# Minibinder variants against a Uma2 family endonuclease

The target is a Uma2 family endonuclease from unclassified Acidobacteriota.

Target sequence: MIAARCAVHGDAGSPSPPGSPSRALAPARASHAGGGDSMAPMQDVQPRFGYRDLLVMPEDGRRYEIHGGALVVVPSPLPCHQIAVTELVTLLCEYGRRSGGIALAAPLDIVLDEHDVVQPDVVFFRASRRHLVQPYAATRVAPDIAVEVLSPSTASVDRGRKMRIFARYGVPEYWIVDPVRLEIEVHVLEDGAYRRAQLATGVDTVRSVLLPDLSFPAAGIFPFA

Starting binder: MLEVETRQIEKDYFSVDISKEGGLTKEEVKEIRNKFLKALKDGRLSYEGINNYLILFPQIIDGELKLNVEIFIKLSLEEVKKTVEEVLS

Predicted starting complex, target first:
Amino acid sequence: MIAARCAVHGDAGSPSPPGSPSRALAPARASHAGGGDSMAPMQDVQPRFGYRDLLVMPEDGRRYEIHGGALVVVPSPLPCHQIAVTELVTLLCEYGRRSGGIALAAPLDIVLDEHDVVQPDVVFFRASRRHLVQPYAATRVAPDIAVEVLSPSTASVDRGRKMRIFARYGVPEYWIVDPVRLEIEVHVLEDGAYRRAQLATGVDTVRSVLLPDLSFPAAGIFPFA
Amino acid sequence: MLEVETRQIEKDYFSVDISKEGGLTKEEVKEIRNKFLKALKDGRLSYEGINNYLILFPQIIDGELKLNVEIFIKLSLEEVKKTVEEVLS
């Protein structure tokens, strides 16, 4: 009887080494047709604002970000925003203590590039990447999770330009928290763009896709409601 | 000398294009930035005590440096135009 004729082994895509920088593309290739966007200044000097400009700003109590070379002045948040941030930081810090990761809250510059400097309301770094957060130096790496808590004046930026920045720098999971609608969106990065994996409200359990042991009731970060 | 064009993009959202014949210098861009930051600090870009979202975006268009300023503020277009004129004066 010919019963054992199955000569197969799991095939392998040959994976790139972990941590490979990977992308040969691309930033440098755009020949643009008419000015416009960012890149490739014609006159040797970059017209764009950068992290270097933030370092020499007066201490005026405001928070600043750089989005593709644009200087963004961030408004002061309302208490509902700050309560949600506080609850999230508490949850993520507790998770970090048992997992070896670390949670951080704004104000904190995340210097993704000279021309992309953001202050997400909360960030999380997994244990394997915690060493990249150096207590006495600027953070120059993308987090594993970034969280933005909406305000009326920032909602379109958080859903648009800022979401695209996080995608460009490979942030695997991006949360949008609406403290007015009492909603939490979990977005996961797939093929260079975010897909909304979850919209949670009320008694729904929020679940991180990247961090399988991280879950909590959506209502738990809105105690003012 | 400065050419200023203010447009309403959506409710409470405005775009201000600032240019100069021959292009702005980098020093002029920083000077204009400082005027807007000072206006924010002094409350001249406020509505009912709410600080506004401000974005300053230097651009090169046709080889000339220009500055775009996006302003999120609960004002009419005419009020925004007047405020911008005062900030830049």

All structures and binding effects here are computed rather than measured, so they may be mistaken.

## The first helix and the loop before strand 3

Q: What happens when the binder's loop takes the mutation Asn52 to Ala?

A: The design ranks higher and becomes the baseline. Asn52 only grazes target Val73, while Ala grazes both Val73 and Pro75. The binder shifts, bringing its Leu37 against target Val73, although its Leu40 loses a backbone hydrogen bond to target Arg62 and its Leu56 stops resting on target Leu71. The smaller side chain may let the first helix settle more favorably.

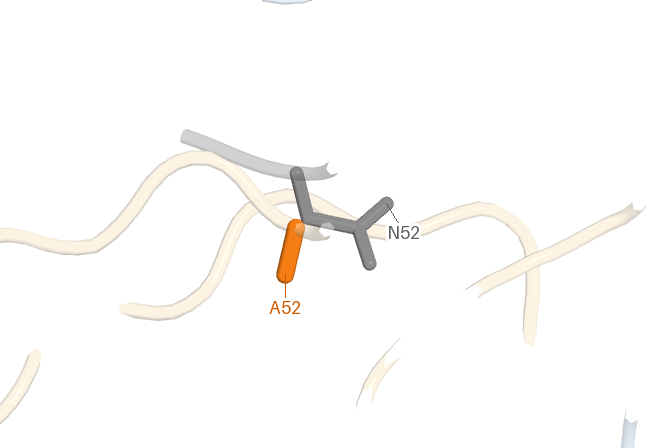
Asn52 to Ala, with the old binder laid onto the new pose, the old side chain gray and the new one orange; target residues, blue in close-ups, are too distant to appear. Throughout, dashed lines are the polar contacts of just the one model drawn; only those that persist from model to model count as bonds in the text.

Q: How does Lys26 to Leu, in the binder's first helix, compare?

A: It ranks lower and is dropped. Neither side chain keeps a steady hold on the target. The pose moves, but the contacts do not explain the result.

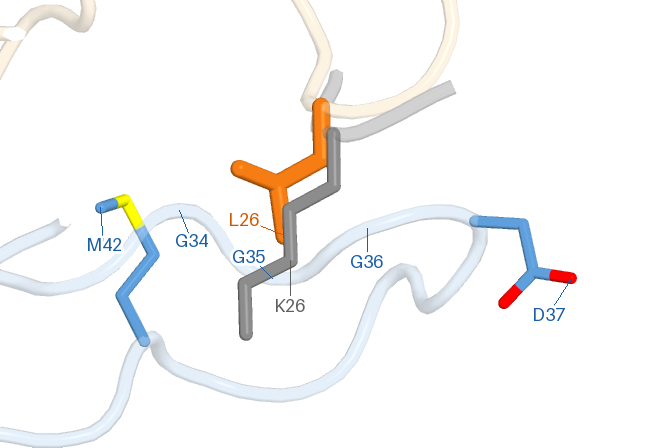
Lys26 to Leu, with target Gly34, Gly35, Gly36, Asp37 and Met42.

Q: Back in the binder's loop, what does Asn51 to Ile do?

A: The variant ranks lower, so Asn51 stays. Ile keeps a faint contact with target Pro75 and adds another with Arg62. Binder Leu40 and Leu56 recover their starting contacts, and binder Tyr53 reaches target Val73, but binder Leu37 leaves that valine. This suggests that the Leu37 contact matters more than those gained.

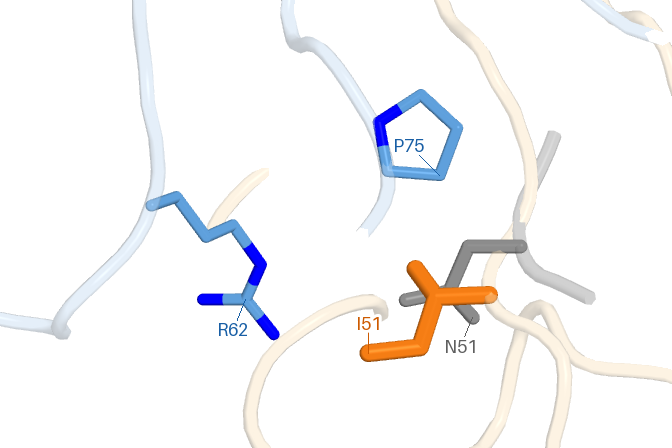
Asn51 to Ile, beside target Arg62 and Pro75.

Q: Where does Ala52 to Ile, next door in the loop, leave the binder?

A: Lower in the ranking, and Ala52 is kept. Ile brushes the same target residues, Val73 and Pro75. Binder Leu40 again engages target Arg62 and binder Leu56 leans on target Leu71, while binder Leu37 loses Val73. Since Ala outranks both polar Asn and nonpolar Ile, small size seems to be what suits this position.

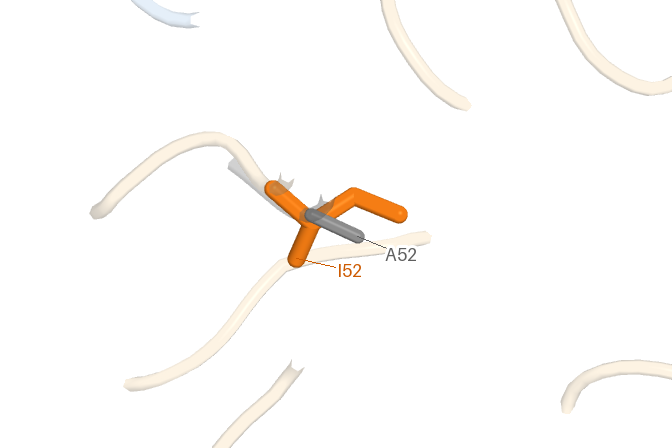
Ala52 to Ile, with no target residue near enough to draw.

## Strand 3 and the periphery

Q: This round adds a hydroxyl on the binder's third strand, Phe57 to Tyr. What is the effect?

A: The rank is about the same, and the baseline stands. Phe lies against target Ala70, and Tyr also reaches Leu25 and Ala28. These belong to the target's probably flexible N-terminal stretch, where extra contact may be worth little.

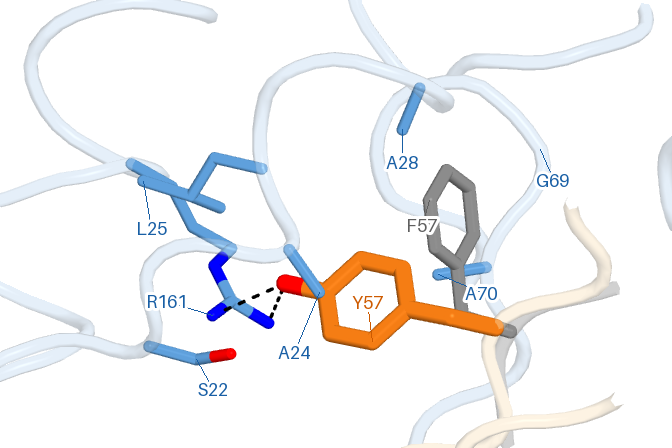
Phe57 to Tyr, among target residues including Leu25, Ala28, Ala70 and Arg161.

Q: What follows from Tyr47 to Val, in a binder loop?

A: The ranking hardly moves, and Tyr47 remains. Neither residue touches the target consistently, which may be why the ring is dispensable. Binder Leu40 comes to rest against target Arg62 without evident benefit.

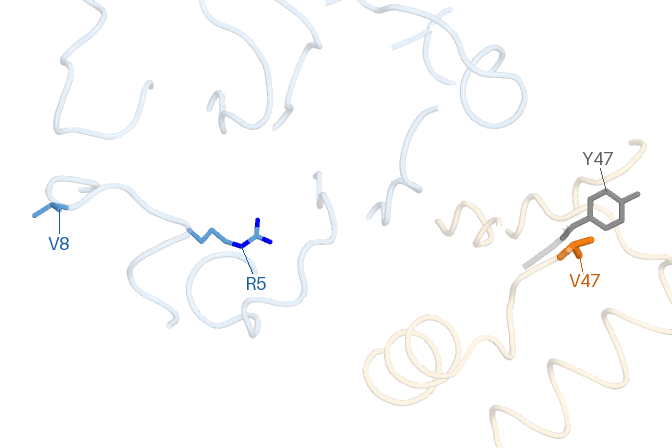
Tyr47 to Val, with target Arg5 and Val8.

Q: And Glu79 to Ala, in the binder's second helix?

A: It ranks about level with the baseline and is not adopted. The pose shifts, but neither Glu nor Ala has a lasting target partner, so this charge appears to matter little.

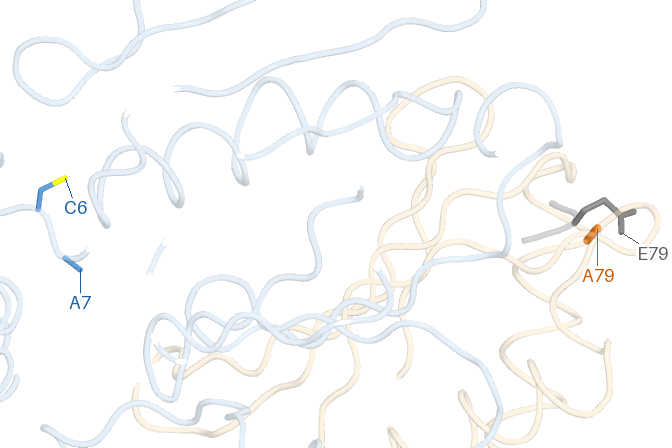
Glu79 to Ala, with target Cys6 and Ala7.

## The paired strands

Q: How does the binder respond to Leu56 to Trp, in strand 3?

A: It ranks far lower, and Leu56 is retained. Both residues form a backbone hydrogen bond with target Leu71, part of the pairing between binder and target strands. Trp also presses against target Leu71 and Val73, while binder Leu37 and Leu54 lose their packing with Val73. The large indole probably crowds its neighbors off this patch.

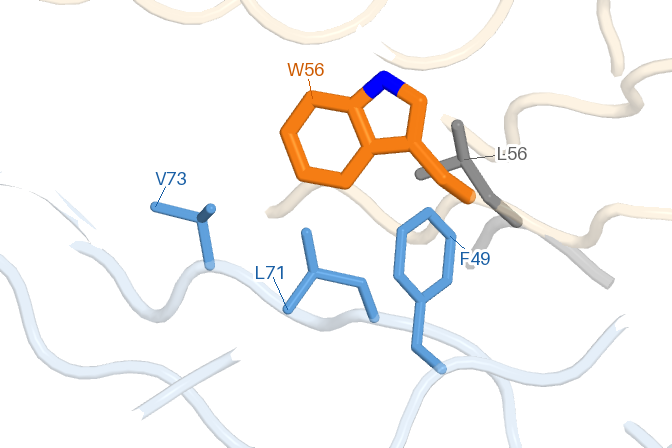
Leu56 to Trp, with target Phe49, Leu71 and Val73.

Q: What comes of combining Lys30 to Glu and Leu40 to Tyr, in the binder's first helix, with Ile55 to Leu in strand 3?

A: The combination ranks far lower and is discarded. In the baseline, Leu40 meets target Val73, Ile55 meets target Val72, and Lys30 has no regular partner. The variant cannot be placed reliably on the target, so its contacts are unknown. A bulky Tyr or the loss of a strand-favoring Ile could contribute, but no mutation can be singled out.

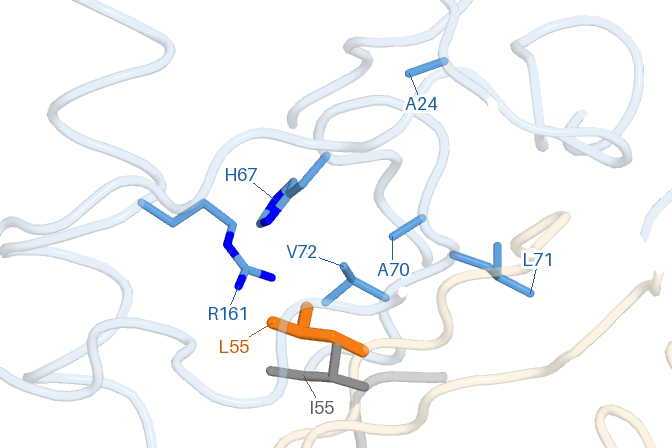
Ile55 to Leu, with target residues including His67, Leu71, Val72 and Arg161.

Q: Phe57 to Glu puts a negative charge on the binder's third strand. How does it fare?

A: This design ranks higher, and Glu57 joins Ala52 in the baseline. Glu sits against target Ala70 as Phe did, and in the shifted pose binder Ile55 gains contact with target Arg161. An acid may suit the surroundings of that arginine better than Phe or Tyr, though no salt bridge from Glu57 is seen.

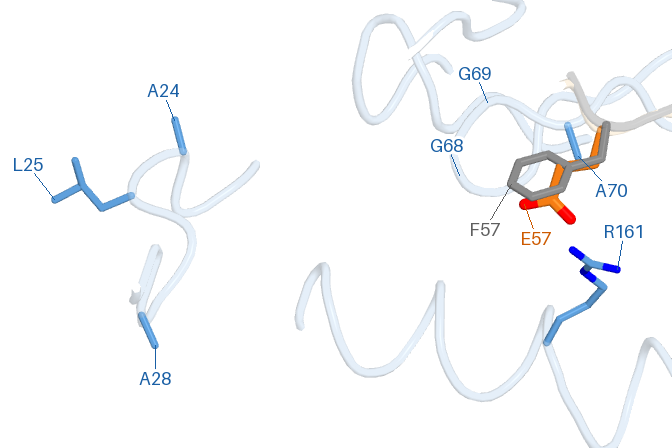
Phe57 to Glu, with target residues including Gly68, Gly69, Ala70 and Arg161.

Q: What if the binder takes Asn51 to Trp in the loop, plus Leu54 to Ile and Ile60 to Phe in strand 3?

A: Together they rank lower, and none is kept. Trp51 lies against target Arg62, where Asn only skimmed Arg62 and Pro75. Ile54 preserves the backbone bond and packing with target Val73, and Phe60 adds target Gln46 to the existing Pro47 contact. However, binder Leu37 again parts from Val73, a plausible cost that cannot be assigned to any one mutation.

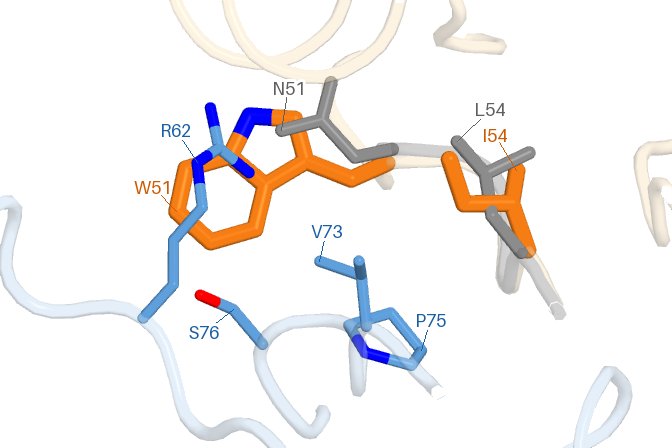
Leu54 to Ile and Asn51 to Trp, with target Arg62, Val73, Pro75 and Ser76.

## Around target Phe49, Leu71 and Arg62

Q: This round makes Lys26 to Trp, Arg33 to Met and Lys41 to Ser, all in the binder's first helix. What is the result?

A: The set ranks higher, and all three enter the baseline. Trp26 rests on target Phe49, whereas Lys had no stable contact. Met33 keeps the contacts Arg made with target Phe49 and Leu71 and adds Met57. Ser41 hydrogen-bonds to target Arg62, which Lys scarcely reached.

Covering a nonpolar patch and removing a positive charge near an arginine both make chemical sense, but their contributions cannot be separated. The earlier result with Leu26 suggests that hydrophobicity alone is not enough at that position.

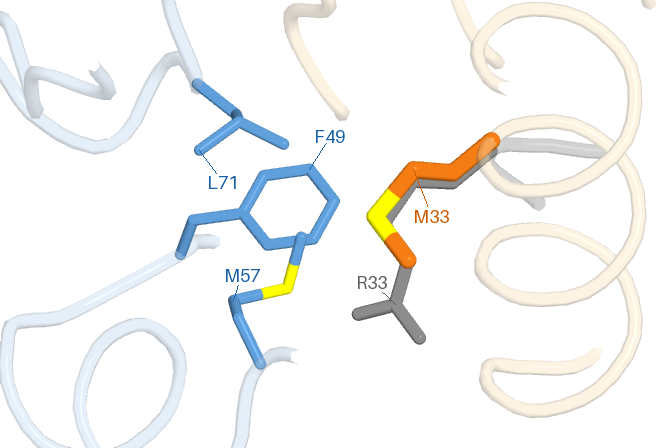
Arg33 to Met, with target Phe49, Met57 and Leu71.

Q: On this baseline, where does Leu56 to Phe in the binder's third strand rank?

A: About the same, so Leu stays. Phe holds the backbone bond to target Leu71 and adds packing with Leu71 and Val73. Meanwhile binder Met33 loses target Met57, and binder Leu37 loses target Tyr64. Gains and losses may cancel. Unlike Trp in the earlier background, Phe does not cost its neighbors their hold on Val73.

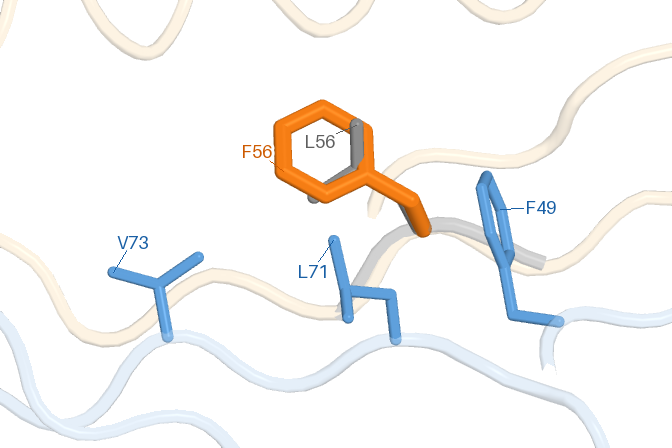
Leu56 to Phe, with target Phe49, Leu71 and Val73.

Q: What about Leu56 to Lys at the same binder position?

A: It ranks far lower and is set aside. Leu pairs its backbone with target Leu71, but with Lys no dependable model of the complex emerges. A likely reason is the cost of burying a charge beside the target's nonpolar Leu71 and Val73.

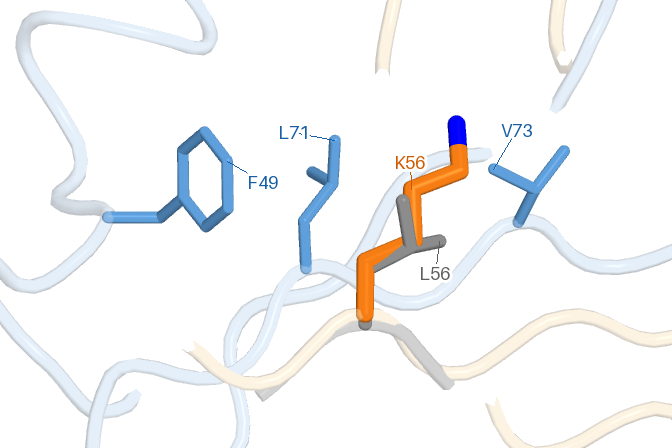
Leu56 to Lys, with target Phe49, Leu71 and Val73.

Q: How does the binder do with Asn51 to Trp in the loop, Leu54 to Phe in strand 3 and Phe72 to Ser in strand 4?

A: It ranks lower, leaving the baseline unchanged. Trp51 lies against target Arg62 and Pro75, where Asn only brushed the proline, and Phe54 keeps both the backbone bond and the packing with target Val73. Phe72 covered target Ser153 and Val157, but Ser just grazes Ser153.

Binder Leu56 gains packing with target Leu71, yet binder Leu37 loses Val73 and binder Glu70 loses its salt bridge to target Arg161. These losses probably outweigh the gains, though the round isolates no single cause.

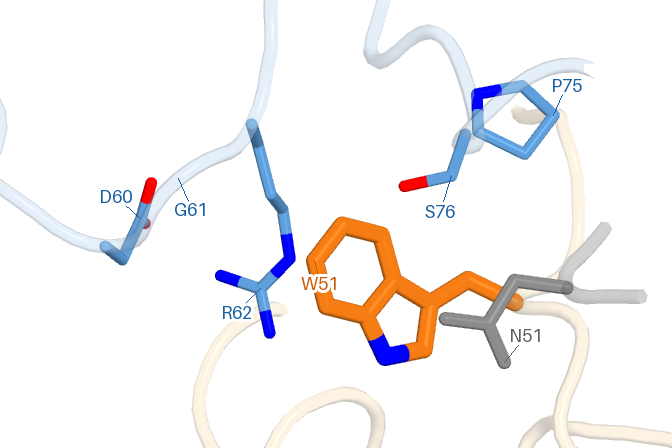
Asn51 to Trp, with target Asp60, Gly61, Arg62, Pro75 and Ser76.

## The whole interface

The best design carries Lys26 to Trp, Arg33 to Met, Lys41 to Ser, Asn52 to Ala and Phe57 to Glu. It ranks far higher than the start, and its interface is predicted with confidence.

Final binder: MLEVETRQIEKDYFSVDISKEGGLTWEEVKEIMNKFLKALSDGRLSYEGINAYLILEPQIIDGELKLNVEIFIKLSLEEVKKTVEEVLS

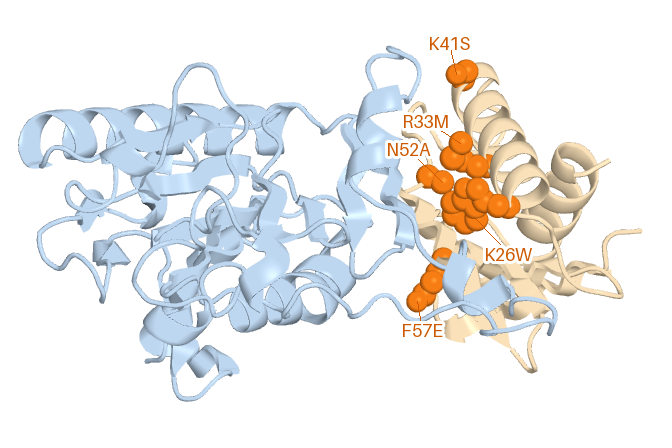
The final complex, with the target pale blue, the binder pale orange and side chains that differ from the start as orange spheres.

The predictions favor a binder strand that pairs with the target's, with backbone bonds from Leu54 and Leu56 to target Val73 and Leu71. Alongside, the ring of binder Tyr53 spans target Val72, Val74, Pro75, Thr154 and Val157, and binder Ile55 meets Val72 and Arg161. On strand 4, acidic Glu70 pairs with target Arg161 and aromatic Phe72 covers target Ser153 and Val157. These side-chain roles rest on modelled contacts, since none of those four is changed alone.

On the first helix, they favor a nonpolar face of Trp26, Val29, Met33, Leu37 and Leu40 over target Phe49, Met57, Leu71 and Val73, with a small polar Ser41 near target Arg62. Among the residues tried, the binder does best with Ala at 52, Glu at 57, Asn at 51, and Leu or Phe at 56.

They disfavor Trp or Lys at binder position 56, larger residues at 51 and 52, and changes that draw binder Leu37 away from target Val73. Every variant seen to lose that contact ranks lower, even when it gains contacts elsewhere.